# Around One Lysine: A Nanobody on UMP-CMP Kinase

A lysine on a target helix sits in the middle of this interface, and several binder side chains crowd around it, some with opposite charge and one with the same. The target is UMP-CMP kinase, an enzyme that moves phosphate from ATP onto UMP or CMP. The binder is a nanobody. Everything here, the structures as well as the gains and losses in binding, is computed; none of it has been measured.

Target, UMP-CMP kinase: MTEKRPTVVFVLGGPGCGKGTQCANIVQHFGFTHLSAGDLLRAEIKSGSENGTMIQNMIKEGKIVPSEVTIKLLQKAMQESGNDKFLIDGFPRNEENRAAFEAVTKIEPEFVLFFDCSEEEMERRLLNRNQGREDDNIETIRKRFKVFLESSLPVVEYYNSKEKVRKIDAGKSVEEVFEAVKVIFTSNSEKATV

Starting nanobody: QVQLVESGGRLVQTGGSLRLSCAASGDTYRIYMMGWFRQAPGKEREFVAAILWNNGITYYADSVAGRFTISRDNAKNTVALQMNSLKPEDTAIYYCAADVTDDDDEESRYWGQGTQVTVSS

Predicted starting complex, target first:
């Protein structure tokens, strides 16, 4: 029996790489539903639901939010969306996330869209965007970039070994980056396995 | 920057219905969630309902679940709150809110000016 599976694309990239803008462009042009793991967690907490309160308490107590919590929110969002094509952003962020998602959902991504941008360019973008905010400083930005590289690189390497990574030079303009994105989505014969 | 304009608040009788609307303008492509909050005199602002912009998932406070329905129109950048079976306890200033983030978990919330809903006995 063949069960219809959703099309999932993981969107990876460091802080300030422009993922959000590009995800919006992909939604507009190709009709995907954009799911941000961070946004799902924040929305659940802000709703005041029993689940959201549990998540907030874990965070207040310094506990790591288990991958299963985030995966359940992603599954709910996919099930309730009415679409079968998804961009998943902000997840997986590490190997544990990746392995848990595949184990729980049995979904493999069609491909991984990786926005590659130099640390210097990310720093420049983040400093210009976050003018005057308390935590907008170069040291915090550098720590976030380092954490991204250490945590996400094994995920990229895992999918690269399966020839599922599509790397984009995110250091270019929004328009130039989206032209490269369009090529991947329209002409890339590897969007799906045979 | 995002600007929000609410409309639709007025006086209604208990058991009545009312539809609030909120239009967003500005950098609306960054919105990930829109919703409604309310504030009764002498109380803190409280959550009423929210809708995720990209997938349409809705959330409701227990006090309004089953009576209120939030909906969106992405093409017009609007959100609406259909309020049915209104009670005097629903009397408040209703505020539209829009939450925006980047992929770095940095978020901002924008508020409308509020619209008064009064439910009479």
């Amino acid at each position: 029996m063949t069960e219809k599976r959703p099309t999932v694309v993981f969107v990876l990239g460091g802080p300030g790489c422009g993922k959000g803008t590009q995800c919006a462009n992909i939604v507009q042009h190709f009709g995907f539903t954009h799911l941000s793991a961070g946004d799902l967690l924040r929305a659940e907490i802000k709703s005041g639901s029993e689940n959201g309160t549990m998540i907030q308490n874990m965070i207040k107590e310094g506990k790591i939010v288990p991958s299963e919590v985030t995966i359940k929110l992603l599954q709910k969002a996919m099930q309730e969306s009415g679409n079968d094509k998804f961009l998943i952003d902000g997840f997986p962020r590490n190997e544990e996330n990746r392995a848990a998602f595949e184990a729980v959902t049995k979904i493999e991504p069609e491909f991984v869209l990786f926005f590659d941008c130099s640390e210097e360019e990310m720093e420049r973008r983040l400093l210009n965007r976050n003018q005057g905010r308390e935590d907008d400083n170069i040291e915090t930005i550098r720590k976030r970039f380092k954490v991204f590289l250490e945590s996400s690189l094994p995920v990229v390497e895992y999918y690269n070994s399966k020839e599922k990574v599509r790397k984009i030079d995110a250091g270019k303009s929004v328009e130039e980056v989206f032209e490269a994105v369009k090529v991947i989505f329209t002409s890339n014969s590897e969007k799906a396995t045979v | 920057q995002v600007q929000l304009v609410e409309s639709g608040g007025r006086l209604v009788q208990t058991g009545g219905s009312l539809r609030l609307s909120c239009a967003a303008s500005g950098d609306t492509y960054r919105i990930y969630m829109m919703g409604w909050f309310r504030q009764a005199p002498g109380k803190e602002r409280e959550f009423v309902a929210a809708i995720l912009w990209n997938n349409g998932i809705t959330y409701y406070a227990d006090s309004v679940a089953g009576r209120f329905t939030i909906s969106r129109d992405n093409a017009k950048n609007t959100v609406a709150l259909q309020m049915n079976s209104l009670k005097p306890e629903d009397t408040a200033i209703y505020y539209c809110a829009a939450d925006v983030t980047d992929d770095d978990d940095e978020e901002s919330r924008y508020w409308g000016q509020g619209t008064q809903v009064t439910v009479s006995s």

Numbering simply counts along each chain, so it doesn't follow antibody schemes. The central lysine is target K46. In the starting model, binder Y32, M33, D99 and E107 all contact it, and binder R109 sits close by with a matching positive charge. Each mutant below is compared with the best design so far.

## The CDR2 edge, by A43 and S47

Q: Binder Y59, in CDR2, rests against target A43 and S47 and hydrogen-bonds to E44. Can you tell me whether Y59->T improves or worsens predicted binding?

A: It is predicted to worsen it, so the starting design stays. The model finds no dependable placement for T59, so its contacts can't be read. A likely reason is size: threonine lacks the broad aromatic ring that covers A43 and S47.

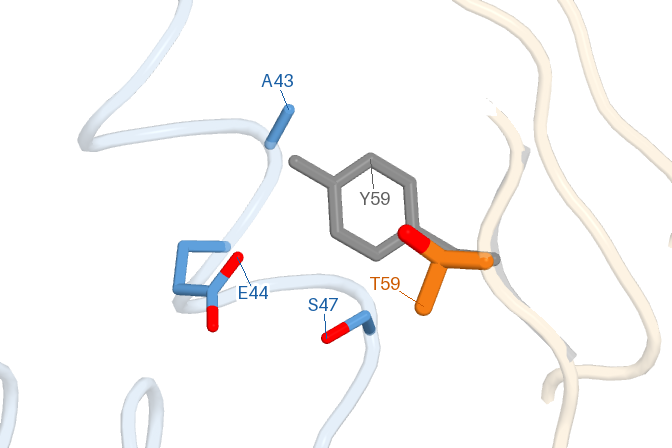
Y59->T near target A43, E44 and S47, with the old side chain gray, the new one orange and the target's residues blue. The close-ups each come from a single predicted structure, whose polar contacts are dashed; the description keeps to bonds found in a majority of the models.

## The acidic stretch of CDR3

Q: Binder D103 only grazes the target's glycine-rich loop, at G16, C17, K19 and G20. What is the verdict on D103->E?

A: Detrimental, by prediction, and the starting design stays. The position of E103 is uncertain. The charge is unchanged, so the extra length of glutamate may be what fits poorly, but the contacts don't settle it.

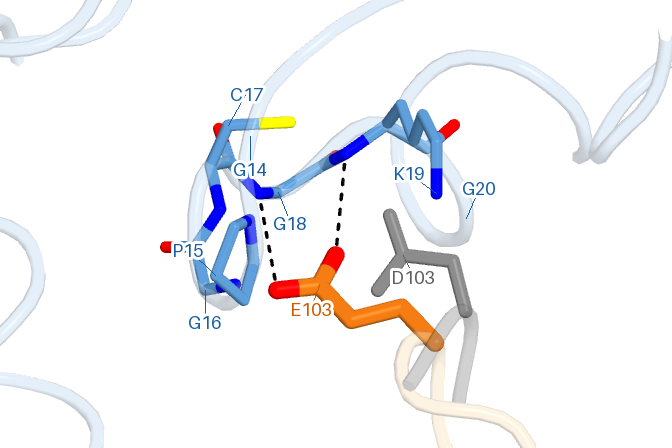
D103->E beside the target loop from G14 to G20.

Q: Next door, binder D104 touches P15 and R144 and forms a salt bridge with R129. I need a binder at least as good as the best design so far. Does the D104->L mutant clear that bar?

A: Yes, and it is predicted to surpass it by a wide margin, so L104 is carried forward. The leucine lies against P15, L126 and I141, and its backbone hydrogen-bonds to R144. Nearby, D105 gains a salt bridge with R144. The likely reason is that a nonpolar side chain suits L126 and I141 better than a charged one.

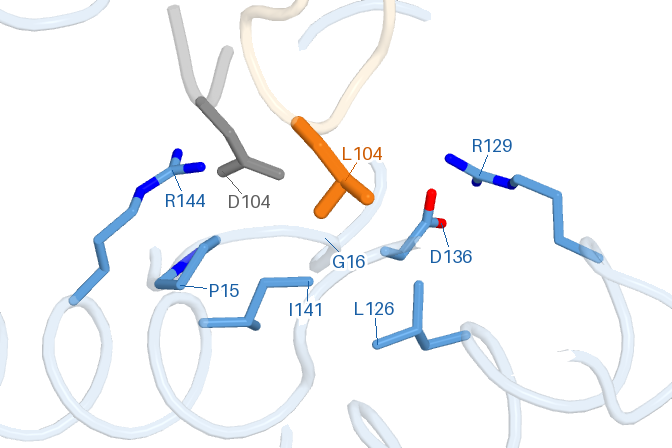
D104->L among target residues including P15, L126, I141 and R144.

## Where CDR1 and CDR3 meet D39, R42 and K46

Q: Binder Y32, in CDR1, rests on D39 and R42 and hydrogen-bonds to K46, while E107, in CDR3, forms a salt bridge with K46. Does the double mutant Y32->T with E107->D retain less predicted affinity than the best design so far?

A: Yes, it is predicted to retain far less, and it is set aside. Neither new side chain has a trustworthy placement. Both are smaller than the originals, which may weaken their reach to the helix, but the pair can't be separated here.

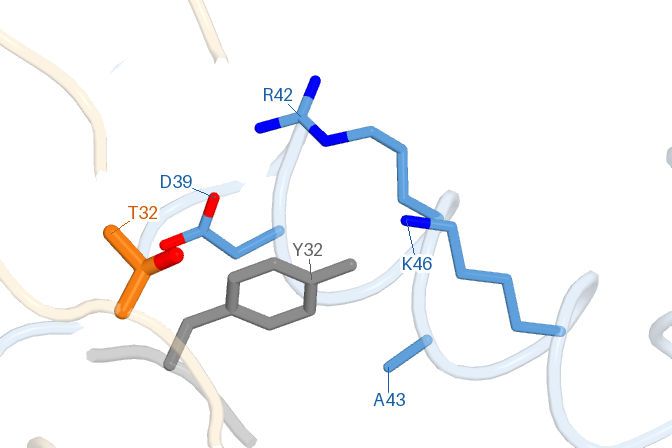
Y32->T near target D39, R42, A43 and K46.

Q: Binder T101 hydrogen-bonds to D39 and touches R42; E107 still pairs with K46. How does combining T101->K with E107->V alter the way the binder is predicted to recognise the target?

A: Recognition is predicted to improve, and both swaps are carried forward. K101 now forms a salt bridge with D39, though it sits near the like-charged R42, and V107 rests against R42. The whole pose shifts: Y32 hydrogen-bonds to R42, and N55 takes over from N54 in bonding to the backbone of H34. The new charge pairing with D39 may help, but the gain belongs to the pair.

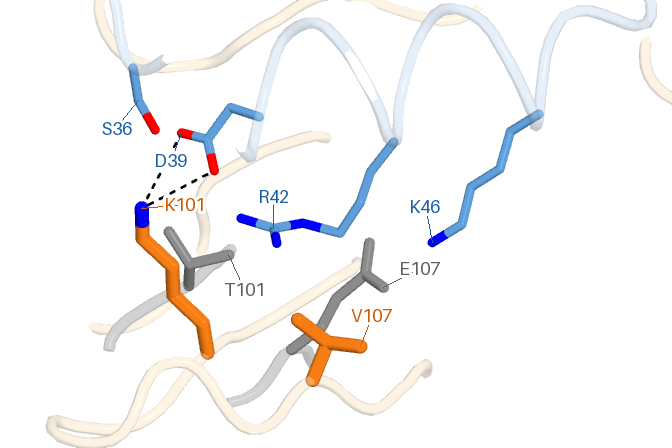
T101->K and E107->V near target S36, D39, R42 and K46.

## CDR3 by R144, CDR1 by K46

Q: Binder L104 rests on I141 while its backbone hydrogen-bonds to R144, and E106 forms a salt bridge with R144. Can you tell me whether L104->D with E106->D improves or worsens predicted binding?

A: It is predicted to worsen it severely, so the best design so far stands. D104 forms salt bridges with R129, R133 and R144, and D106 pairs with R133 but sits near the like-charged D135. Added salt bridges evidently don't make up the loss; giving up the nonpolar contact with I141 is a plausible cause, though the swaps came together.

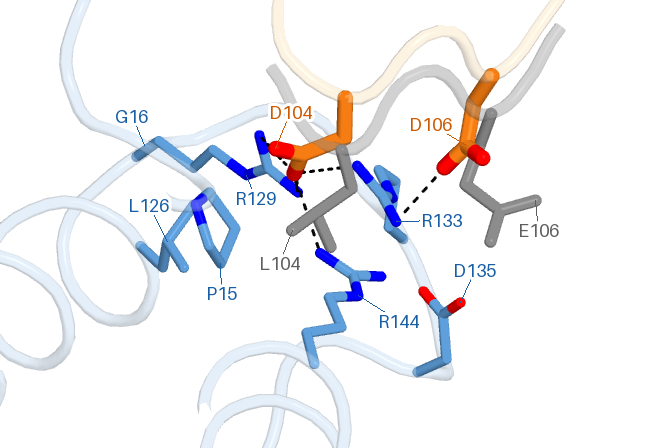
L104->D and E106->D near target residues including L126, R129, R133 and R144.

Q: Binder M33, in CDR1, lies against A43 and K46. What is the verdict on M33->E?

A: Strongly detrimental, by prediction, and M33 stays. E33 has no reliable placement. Its charge is opposite to that of K46, so attraction alone isn't enough; losing a nonpolar side chain beside A43 may matter more.

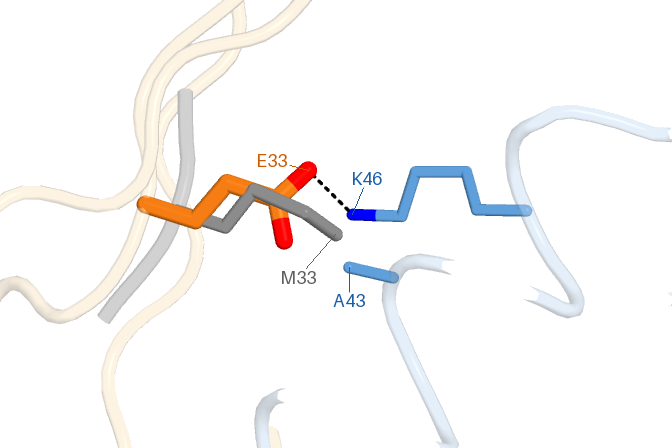
M33->E beside target A43 and K46.

Q: Binder Y32 rests on D39 and hydrogen-bonds to R42, and D99 forms a salt bridge with K46. Does the mutant carrying Y32->M and D99->A at least match the best design so far?

A: No, it is predicted to fall far short, and neither swap is kept. Neither new residue is placed with confidence. The mutant gives up both a tyrosine able to hydrogen-bond and an acid facing K46, which may hurt in combination; this result can't divide the blame.

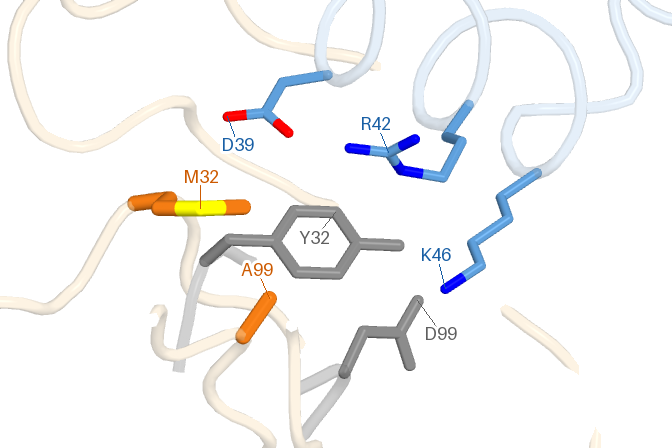
Y32->M and D99->A near target D39, R42 and K46.

Q: M33 still lies against A43 and K46. Does the M33->K mutant retain less predicted affinity than the best design so far?

A: Yes, much less is predicted to remain, and M33 stays. K33 can't be placed dependably either. Lysine would face the like charge of K46, but glutamate also failed here in prediction, so the shared problem is probably a charged group replacing a nonpolar one.

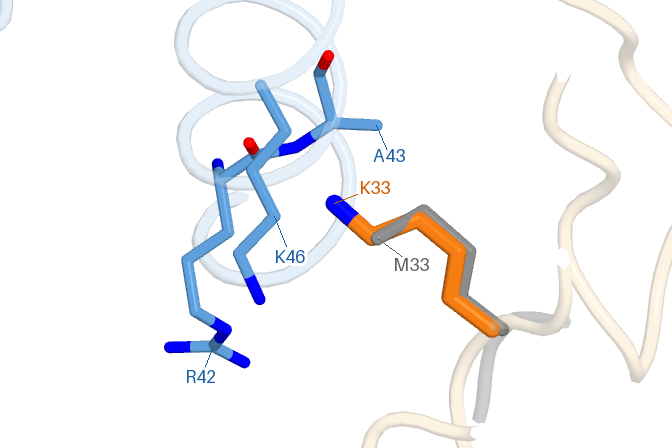
M33->K laid onto the earlier design's pose, near target R42, A43 and K46.

## CDR3, from I141 across to K46

Q: L104 still touches I141, with its backbone bonded to R144. How does L104->M alter predicted recognition of the target?

A: It is predicted to leave recognition unchanged, so L104 stays. M104 touches L126, T140, I141 and R144 and keeps the backbone hydrogen bond. Methionine is also nonpolar and similar in size, which probably explains the tie.

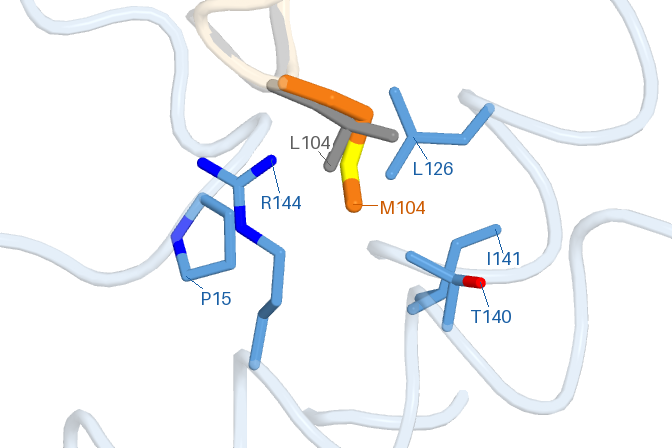
L104->M near target P15, L126, T140, I141 and R144.

Q: D99 holds its salt bridge with K46. Can you tell me whether D99->S improves or worsens predicted binding?

A: Neither; it looks neutral in prediction, and D99 stays. S99 makes no lasting contact with the target. The salt bridge therefore seems to add little in this design, though the contacts don't show why.

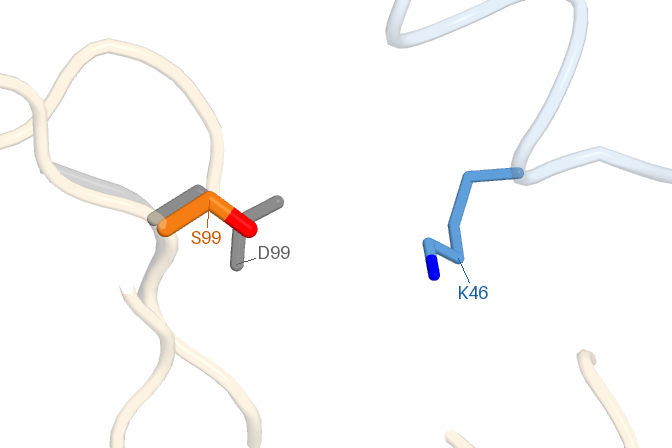
D99->S facing target K46.

Q: Binder R109 lies against K46 despite their like charges. What is the verdict on R109->E?

A: Beneficial, by prediction, and E109 is carried forward. It forms a salt bridge with K46, and F37 and D99 now rest against that lysine too. The likely reason is simple: repulsion gives way to attraction.

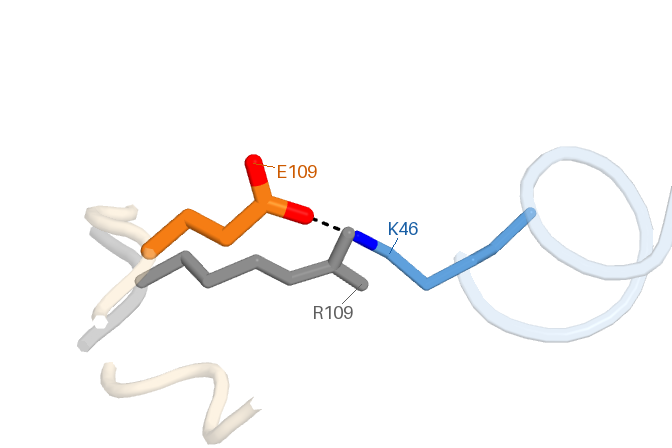
R109->E facing target K46.

## CDR1 and CDR3 on either side of the helix

Q: Y32 rests on D39 and R42 and hydrogen-bonds to R42. Does the Y32->G mutant hold its own against the best design so far?

A: Yes, it is predicted to match it, without surpassing it, so Y32 stays. G32 hardly meets D39. Elsewhere M33 reaches R42, and D99 and D105 form salt bridges with R42 and K19, while L52 loses A43 and D103 loses L126. The gains may offset the losses.

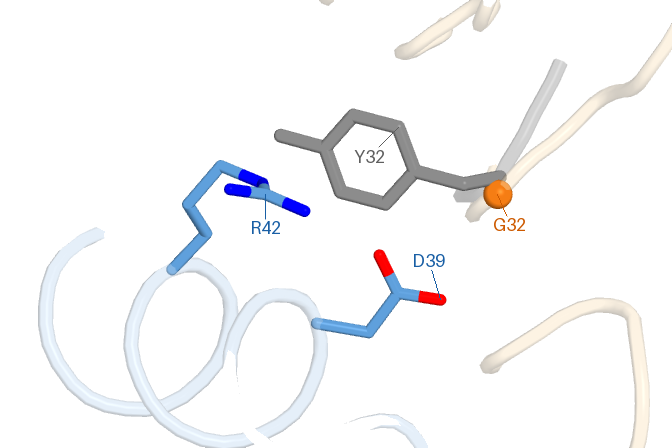
Y32->G near target D39 and R42.

Q: L104 now lies against L126, I141 and R144, its backbone hydrogen-bonded to R144. Does the L104->I mutant retain less predicted affinity than the best design so far?

A: No, it is predicted to retain about the same, and L104 stays. I104 touches P15, L126 and R144, keeping the backbone bond. Isoleucine is another nonpolar side chain of similar size, so a tie is unsurprising.

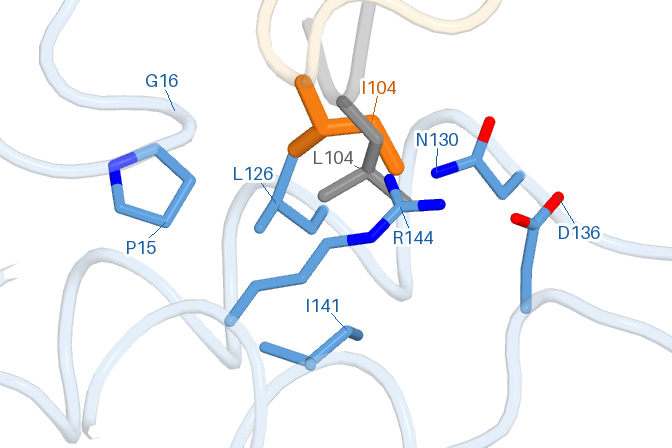
L104->I near target residues including P15, L126, I141 and R144.

Q: E106 forms a salt bridge with R144. How does E106->L alter predicted recognition?

A: Recognition is predicted to be unchanged, and E106 stays. L106 makes only slight contact with R144. The lost salt bridge seems to be worth little here, perhaps because L104 still engages the same arginine.

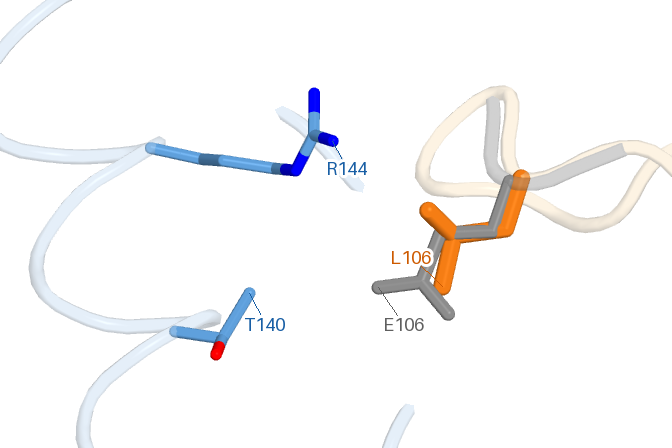
E106->L near target T140 and R144.

## Back at the CDR2 edge

Q: Y59 rests against A43 and S47. Can you tell me whether Y59->S improves or worsens predicted binding?

A: It is predicted to worsen it, so Y59 stays. S59 has no stable contact with the target; F47 also leaves K46, and L52 leaves A43. D102 and E106 gain salt bridges with R133, evidently not enough to compensate. As with threonine, serine is probably too small to replace the ring.

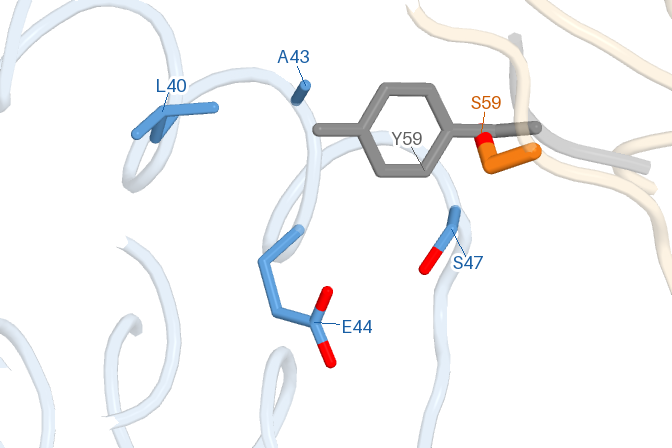
Y59->S near target L40, A43, E44 and S47.

## The best design overall

The R109->E mutant finishes as the best overall, and is predicted to bind far better than the start. It carries D104->L, T101->K, E107->V and R109->E.

Final nanobody: QVQLVESGGRLVQTGGSLRLSCAASGDTYRIYMMGWFRQAPGKEREFVAAILWNNGITYYADSVAGRFTISRDNAKNTVALQMNSLKPEDTAIYYCAADVKDDLDEVSEYWGQGTQVTVSS

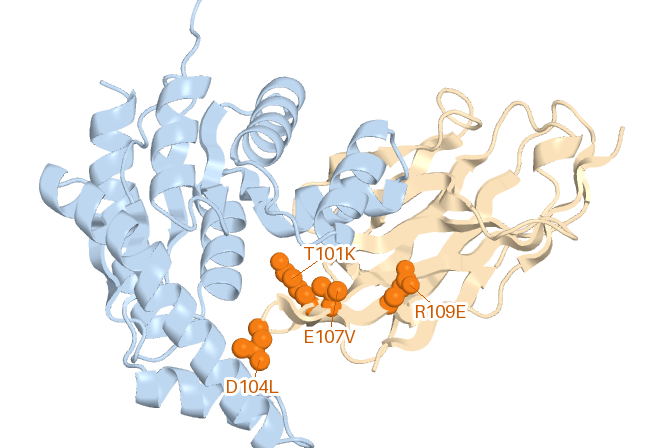
The whole final complex, with the target pale blue, the binder pale orange and the side chains that differ from the start shown as orange spheres.

## What this target wants from a binder

The predictions favor a nonpolar side chain of medium size at binder position 104, against L126 and I141. Leucine, methionine and isoleucine look interchangeable there, while aspartate is best avoided. Position 33, beside A43 and K46, favors methionine over a charge of either sign. Position 59 favors tyrosine's broad ring over small threonine or serine.

Around K46, an acid at position 109 is favored over arginine. More acid isn't always better, though: glutamate at 33 is predicted to fail, and D99 can become serine at no predicted cost. E106, facing R144, likewise tolerates leucine. At 103, aspartate is favored over the longer glutamate.

Some lessons stay open. Lysine at 101 and valine at 107 help as a pair, with their shares unknown. Position 32 tolerates glycine alone, yet the two double mutants that changed it are predicted to do far worse, so caution is wise when changing it alongside its neighbours.